Reshaping a nanobody against a bacterial plasmid stabilization protein

The nanobody covered a patch of a bacterial plasmid stabilization protein where helices met loops. Tyrosine, valine, leucine, phenylalanine and proline offered nonpolar surface there, alongside positively charged arginines and a lysine.

Target sequence: MRVVYHPDAEAELTEAALYYDQRVPGLGDSFLRAFESALAEIEKQPQWWPIVEGDLRYRSLRRFPYAVYYRIVDDELRILVVKHHKRHPDYWRYRLRDER

Starting nanobody: QVQLQESGGGLVQAGSSLRLACAATGSISSFHVMGWYRQAPGKQRGMVAIIFRDGGTDYADSVKGRFTISRDNAKNTVYLQMNSLKPEDTATYYCHAFWGDLDEPFGDTESYWGQGTQVTVSS

A model of the two together, with the target as the first chain:
Amino acid sequence: MRVVYHPDAEAELTEAALYYDQRVPGLGDSFLRAFESALAEIEKQPQWWPIVEGDLRYRSLRRFPYAVYYRIVDDELRILVVKHHKRHPDYWRYRLRDER
Amino acid sequence: QVQLQESGGGLVQAGSSLRLACAATGSISSFHVMGWYRQAPGKQRGMVAIIFRDGGTDYADSVKGRFTISRDNAKNTVYLQMNSLKPEDTATYYCHAFWGDLDEPFGDTESYWGQGTQVTVSS
Repeated sequence: MRVVYHPDAEAELTEAALYYDQRVPGLGDSFLRAFESALAEIEKQPQWWPIVEGDLRYRSLRRFPYAVYYRIVDDELRILVVKHHKRHPDYWRYRLRDER
Repeated sequence: QVQLQESGGGLVQAGSSLRLACAATGSISSFHVMGWYRQAPGKQRGMVAIIFRDGGTDYADSVKGRFTISRDNAKNTVYLQMNSLKPEDTATYYCHAFWGDLDEPFGDTESYWGQGTQVTVSS
């Protein structure tokens, strides 16, 4: 399954990794490994994880307070949000429009 | 105020084991990440192993399978068990503790370092 990122989700991933690495050398790589692990679990069972709304689902990262928001469209795994769970639940909603 | 003190370093032959200890003033259960770093002369300090509050760990590739980080909250101590030591492991080893509000985006953080303990591995 092809993995495709919304540009702002890719930016969120990068910003979180830089934030952690600047505070604790090596922690940014640990965050990226946690993200990659979550993607691997999603790819194994894409429709297993909880629904946020409609066809949008999420999967939490281990050890970090982030979740991956995704959907399946035309055999693509589309990463919509890499969200810190304390951010406003709806700040990403404009991205639903960007996918069309 | 948190102070970290390393111990357990020394001169050993290649293939030997050592156990480093890092004793803290104050409770180590309050830190989100603790770890061991090392620095050889003329090099930057590099991550060796880290341990999260939940007991999860991460290691530098060069030490995976040989080193084990652990902690004992009752003794306020973090350990590094170093097996199958190589001359390339020769360095000053530093204990590190990190506190951050990881539940707030980009929250406040504090970082503490020990004084270091020398490990020398002869061939």

All structures and outcomes were computed rather than measured, with shifts in binding reflecting a model's assessment of each interface. Residues are numbered sequentially along each chain, not by an antibody scheme. Every change was made in the nanobody, on the best design so far, called the current lead.

The first variant had leucine in place of Asp58 and lysine in place of Phe98, and its engagement with the target was predicted to fade. Asp58, in the binding loop CDR2, had formed a hydrogen bond to target Ser30 and a salt bridge to Arg33, while Phe98 in CDR3 had rested on target Arg23 and Val24. No reliable pose emerged, but leucine cannot supply those polar bonds, and lysine may have repelled the nearby arginine.

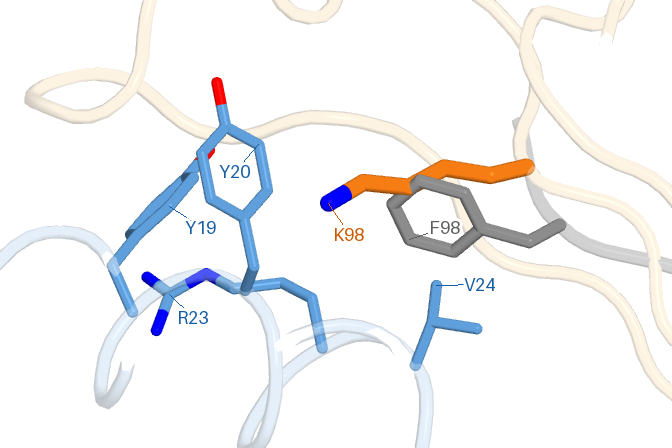
Lysine in place of Phe98 near target Arg23 and Val24, with the old side chain gray, the new one orange and target residues blue. In every panel, a dashed line is a polar contact in that particular model; the text counts only contacts that most of the models share.

With arginine in place of Pro105 and valine in place of Phe106, predicted binding was about as strong as for the current lead, which stayed. Arg105 kept proline's contact with target Lys86 but not His84, Val106 let go of target Tyr19, and binder Thr109 left target Arg23. These losses did not explain the even result.

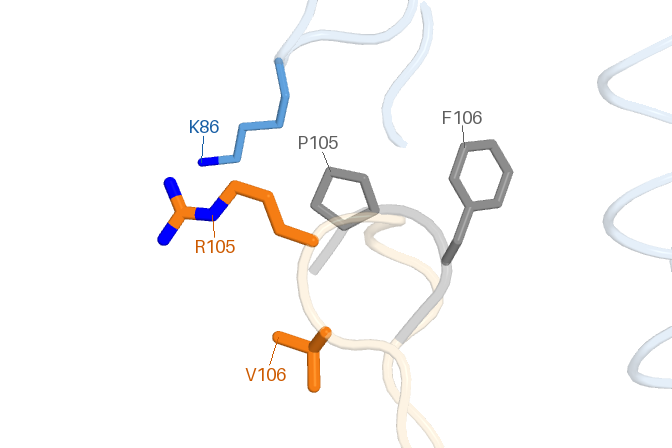
Arginine and valine in place of Pro105 and Phe106 near target Lys86, with the old binder laid onto the new pose.

Glutamate in place of Phe98 with serine in place of Pro105 was dropped for weaker predicted binding. The variant could not be placed with confidence. Polar groups may have been poor substitutes for rings that had lain against target Arg23 and Val24, and His84 and Lys86, respectively.

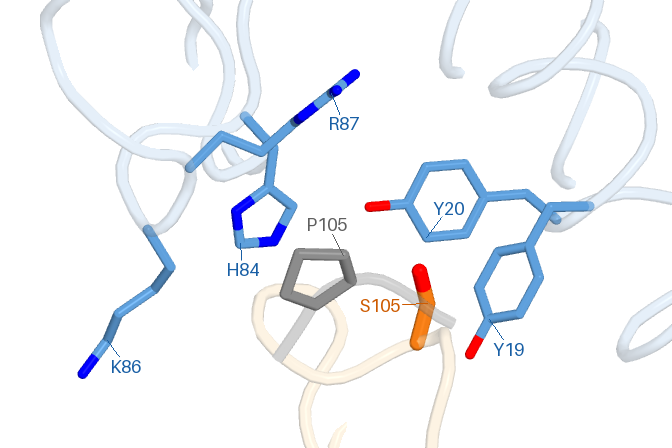
Serine in place of Pro105, laid onto the earlier pose near target His84, Lys86 and Arg87.

Serine in place of Phe98 with glycine in place of Asp103 weakened the modelled engagement and left the pose uncertain. Asp103 had only grazed target Pro65 and His84 through Lys86, so the missing aromatic ring or a looser CDR3 backbone were plausible causes.

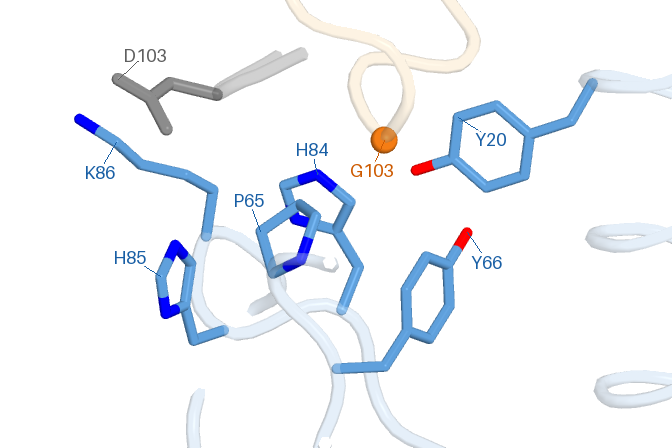
Glycine in place of Asp103, laid onto the earlier pose near target Pro65, His84 and Lys86.

A variant with tyrosine in place of Asp58 and serine in place of Leu102 was predicted to bind less strongly than the current lead. It gave up the charge paired with target Arg33 and a nonpolar side chain on target Tyr20. Either could have mattered, and no dependable structure distinguished them.

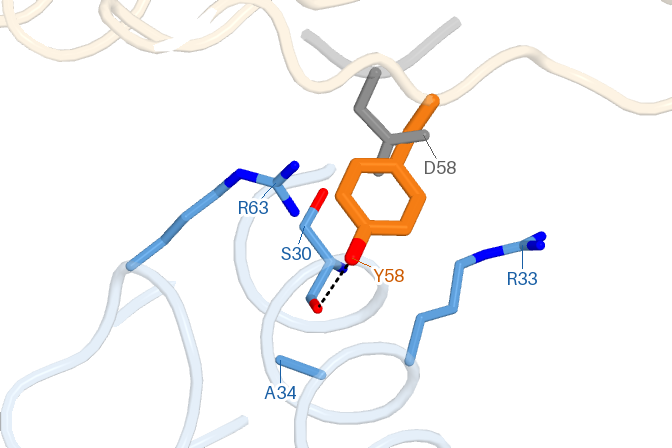
Tyrosine in place of Asp58 near target Ser30 and Arg33.

Tyrosine in place of Gly56 with lysine in place of Glu104 was a keeper, predicted to bind better, and both changes entered the current lead. Gly56 had scarcely reached target Arg63, whereas tyrosine lay against it, as aromatic rings often do with arginine. Position 104 went from brushing target His84 and Lys86 to hydrogen bonding with His84, though through the backbone, leaving the role of the charge reversal unclear.

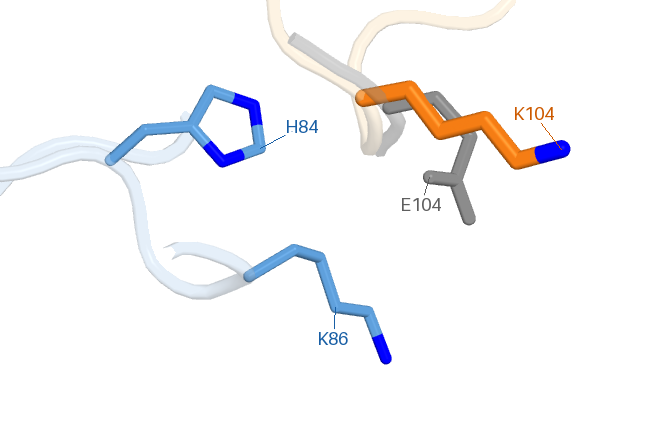
Lysine in place of Glu104 near target His84 and Lys86.

With serine in place of Phe98 and aspartate in place of Phe106, predicted engagement fell sharply, and no trustworthy pose remained. CDR3 lost two rings at once, one on target Arg23 and Val24 and the other on target Glu15 and Tyr19, probably leaving too little to cover that stretch.

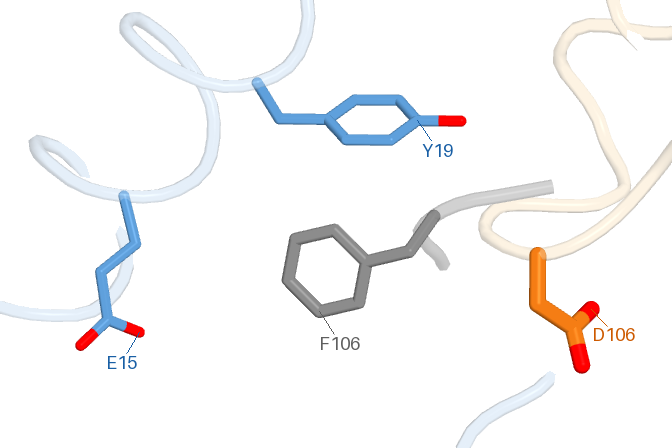
Aspartate in place of Phe106 near target Glu15 and Tyr19.

Threonine in place of Ile50 with lysine in place of Asp58 gave far weaker computed binding than the current lead. Ile50 had made nonpolar contact with target Leu27, which would suit threonine less, and lysine presumably turned the attraction to target Arg33 into repulsion. The new contacts could not be established.

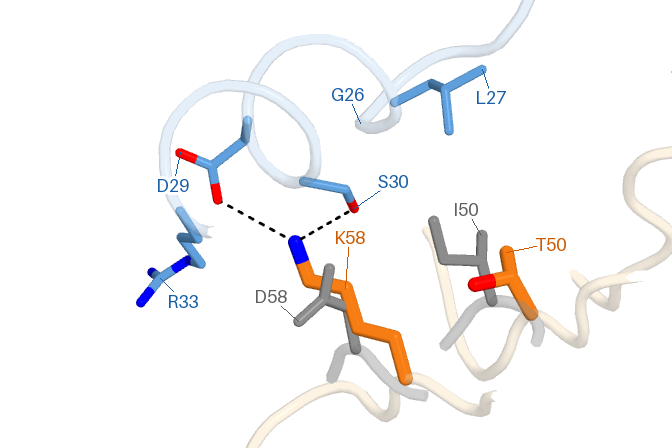
Threonine and lysine in place of Ile50 and Asp58 near target Leu27, Ser30 and Arg33.

Isoleucine in place of Pro105 with leucine in place of Phe106 was set aside, as it was expected to bind worse. The old pair had touched target His84, Lys86, Arg87, Glu15 and Tyr19. The new pair was also nonpolar, and without a settled pose the decline went unexplained.

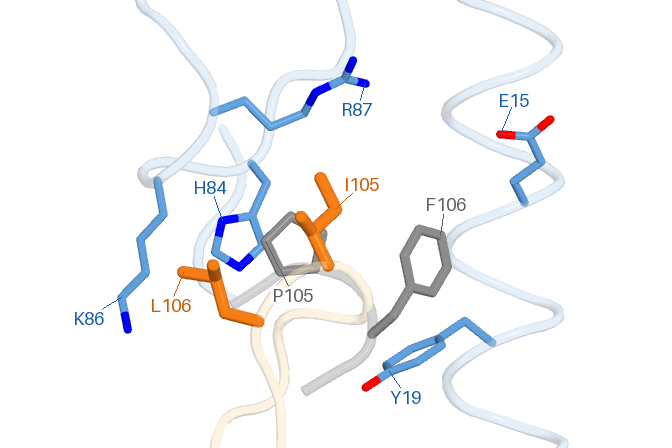
Isoleucine and leucine in place of Pro105 and Phe106 near target Tyr19, His84 and Lys86.

Histidine in place of Phe52 with aspartate in place of Tyr56 greatly reduced predicted engagement. Phe52 had nestled among target Leu27, Ser30, Arg63 and Phe64, with binder Tyr56 also against Arg63. The variant's placement was unreliable, but more polar side chains probably served this CDR2 cluster poorly.

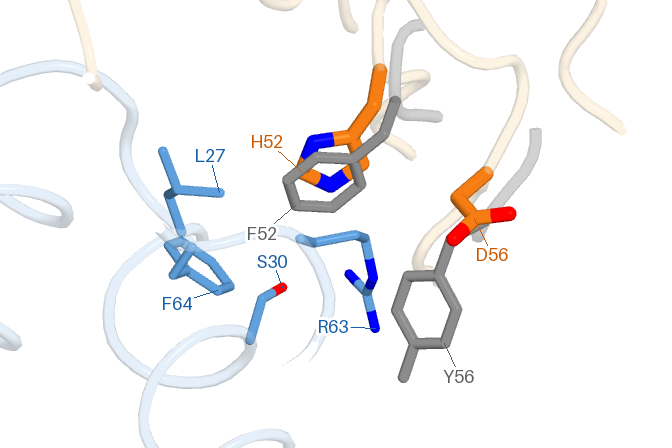
Histidine and aspartate in place of Phe52 and Tyr56 near target Leu27, Arg63 and Phe64.

With phenylalanine in place of both His32 and Gly100, the nanobody was predicted to bind more strongly and became the current lead. Neither old residue had held a steady contact. Now Phe32 in CDR1 met target Leu27, Arg63 and Phe64, Phe100 in CDR3 met target Tyr20 and Pro65, and binder Phe98 also reached Leu27. Burying more nonpolar surface likely helped, although neither ring was tested alone.

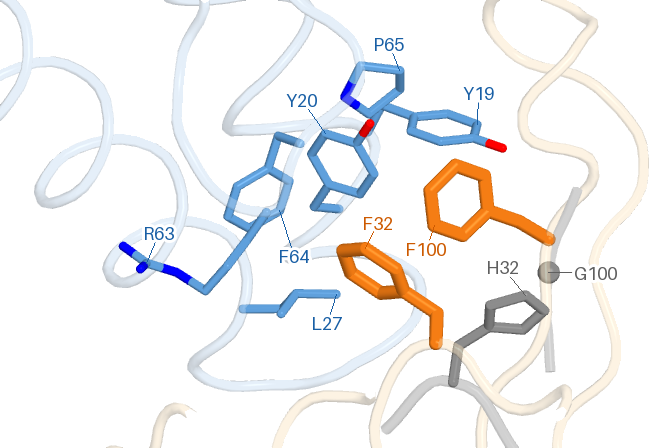
Phenylalanines in place of His32 and Gly100 near target Tyr20, Leu27, Phe64 and Pro65.

Arginine in place of both Phe52 and Lys104 was dropped, with far worse predicted binding and no clear pose. Lys104 by then only skimmed target His84, so suspicion fell more on position 52, where a positive charge would face target Leu27, Phe64 and the like-charged Arg63.

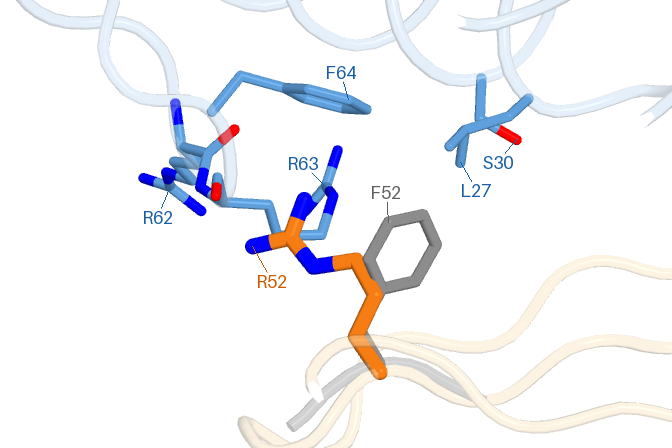
Arginine in place of Phe52, laid onto the earlier pose near target Leu27, Arg63 and Phe64.

With leucine in place of Phe52 and histidine in place of Tyr56, modelled engagement faded. Leu52 retained target Leu27, Arg63 and Phe64 but lost Ser30, and His56 stayed on Arg63. Although binder Val33 gained target Val24, the smaller side chains may have filled their space less completely.

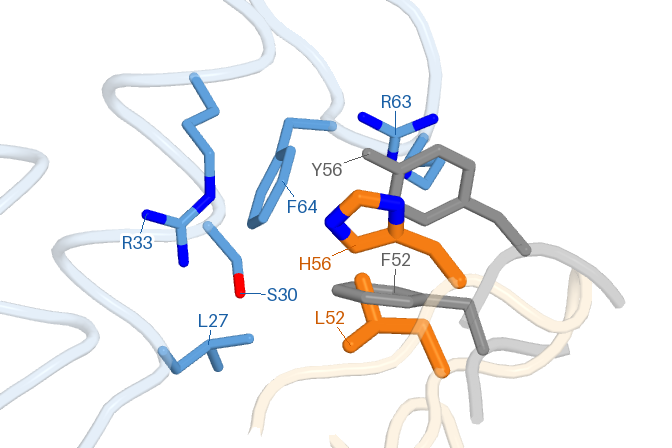
Leucine and histidine in place of Phe52 and Tyr56 near target Leu27, Ser30 and Arg63.

A variant with alanine in place of Asp54 and tryptophan in place of Phe100 was computed to bind far less strongly than the current lead. Alanine removed a negative charge beside target Arg63, and tryptophan may have been too bulky against target Tyr20 and Pro65. The pose was too uncertain to check either explanation.

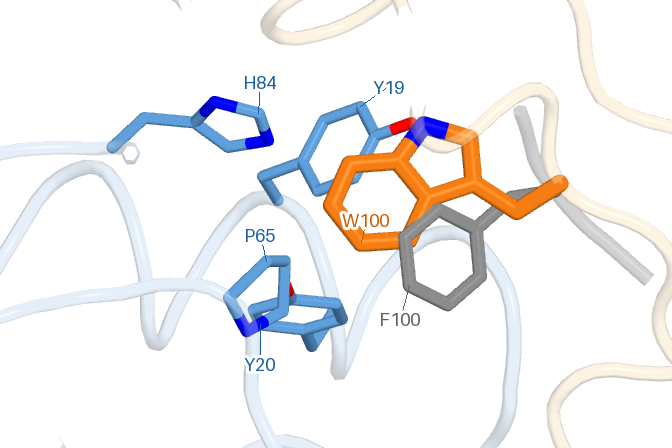
Tryptophan in place of Phe100 near target Tyr20 and Pro65.

Phenylalanine in place of Leu102 with glycine in place of Pro105 was discarded for much poorer predicted binding. Leu102 had sat on target Pro65, and Pro105 on target His84, Lys86 and Arg87. Crowding and added loop flexibility were possible causes, though no firm pose emerged.

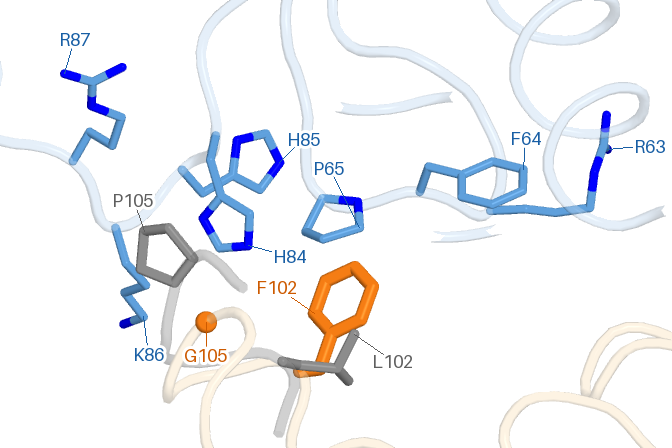
Phenylalanine and glycine in place of Leu102 and Pro105 near target Pro65, His84 and Lys86.

With alanine in place of Phe98 and glutamate in place of Phe106, predicted engagement intensified greatly, making this the current lead. Ala98 only brushed target Val24, but binder Phe100 left target Pro65 and gained Tyr19 and Arg23, while binder Val33 gained Val24. Glu106 kept target Tyr19 but not Glu15. Shrinking position 98 may have let Phe100 settle onto the helical surface, an option that earlier variants with Gly100 had lacked.

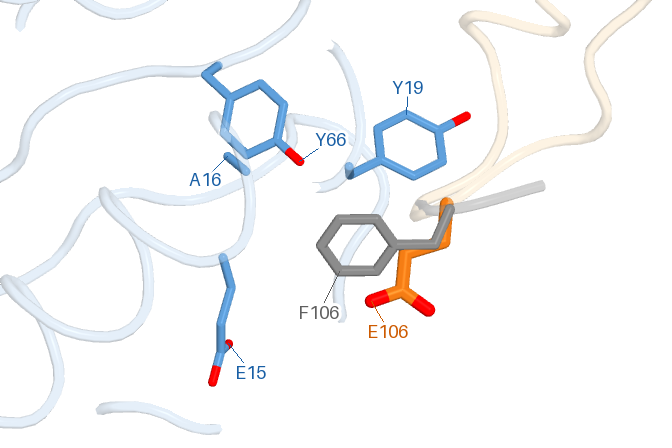
Glutamate in place of Phe106 near target Glu15 and Tyr19.

Phenylalanine in place of Ala98 with serine in place of Thr109 was predicted to bind far less strongly than the current lead. Phe98 recovered its contacts, but Phe100 retreated from target Tyr19 and Arg23 to Pro65, and binder Val33 lost target Val24. Ser109 hydrogen bonded to Arg23, where threonine had rested, and binder Asp103 gained a salt bridge to target Lys86, without compensating. This supported competition between the two rings, though the serine may have contributed.

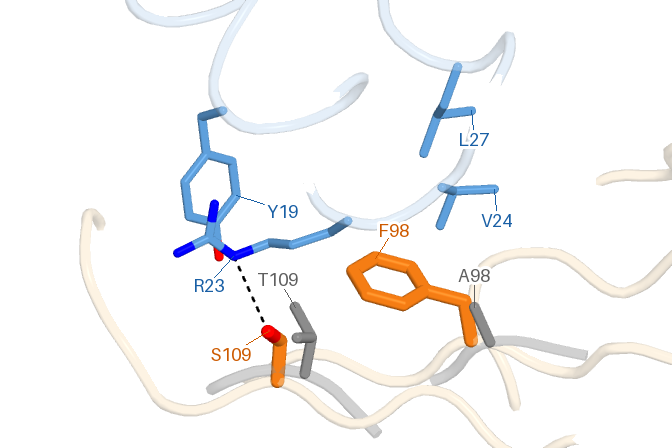
Phenylalanine and serine in place of Ala98 and Thr109 near target Arg23, Val24 and Leu27.

Tryptophan in place of Tyr56 with leucine in place of Phe100 was dropped, its expected binding far worse. Trp56 still lay on target Arg63, but where Phe100 had spanned target Tyr19, Tyr20, Arg23, Val24 and Leu27, leucine reached only Tyr20. Binder Pro105 and Glu106 also lost target Lys86 and Tyr19, respectively. Leucine probably lacked the broad, flat face this surface suited.

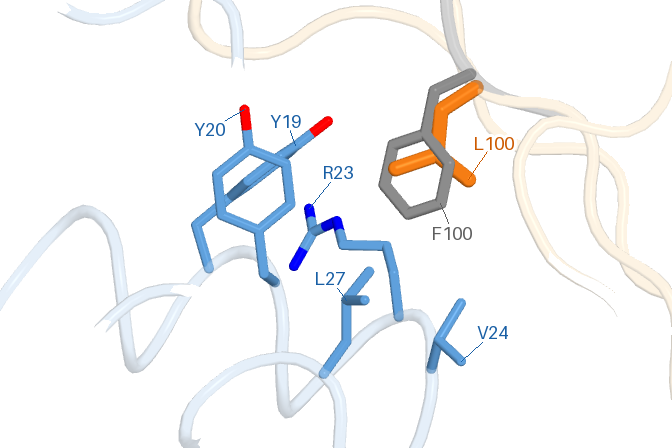
Leucine in place of Phe100 near target Tyr19, Tyr20, Arg23, Val24 and Leu27.

The best design carried Phe32, Tyr56, Ala98, Phe100, Lys104 and Glu106. Its interface was confidently modelled, and it was predicted to bind far better than the starting nanobody.

Final nanobody: QVQLQESGGGLVQAGSSLRLACAATGSISSFFVMGWYRQAPGKQRGMVAIIFRDGYTDYADSVKGRFTISRDNAKNTVYLQMNSLKPEDTATYYCHAAWFDLDKPEGDTESYWGQGTQVTVSS

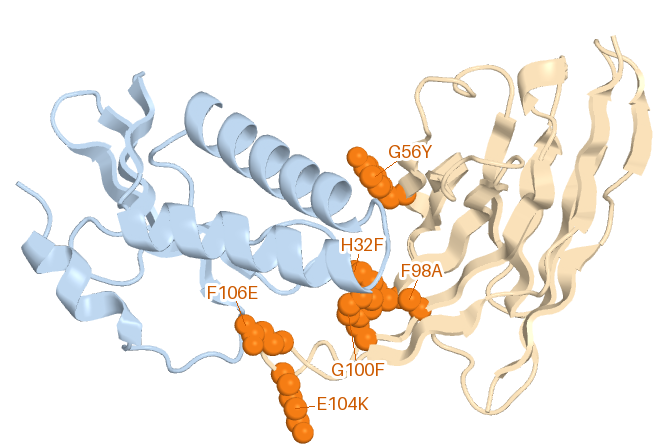
The final complex, with the target pale blue, the nanobody pale orange and side chains that differ from the start as orange spheres.

The predictions favored aromatic side chains on two neighboring target surfaces: binder Phe32 and Phe52 over target Leu27, Arg63 and Phe64, with Tyr56 also on Arg63, and binder Phe100 across target Tyr19, Tyr20, Arg23, Val24 and Leu27. Alanine at binder position 98 was favored with Phe100 present, whereas variants that removed Phe98 without that neighboring ring fared worse. The predictions also favored keeping binder Asp54 and Asp58 beside target Arg63 and Arg33, and binder Leu102 and Pro105 against the target's loops, while position 106 did not need a ring. Because changes came in pairs, individual blame remained an inference, but the choices to avoid appeared to be positive charge at binder positions 52 and 58, smaller or more polar side chains at 52, leucine or tryptophan at 100, and phenylalanines at both 98 and 100.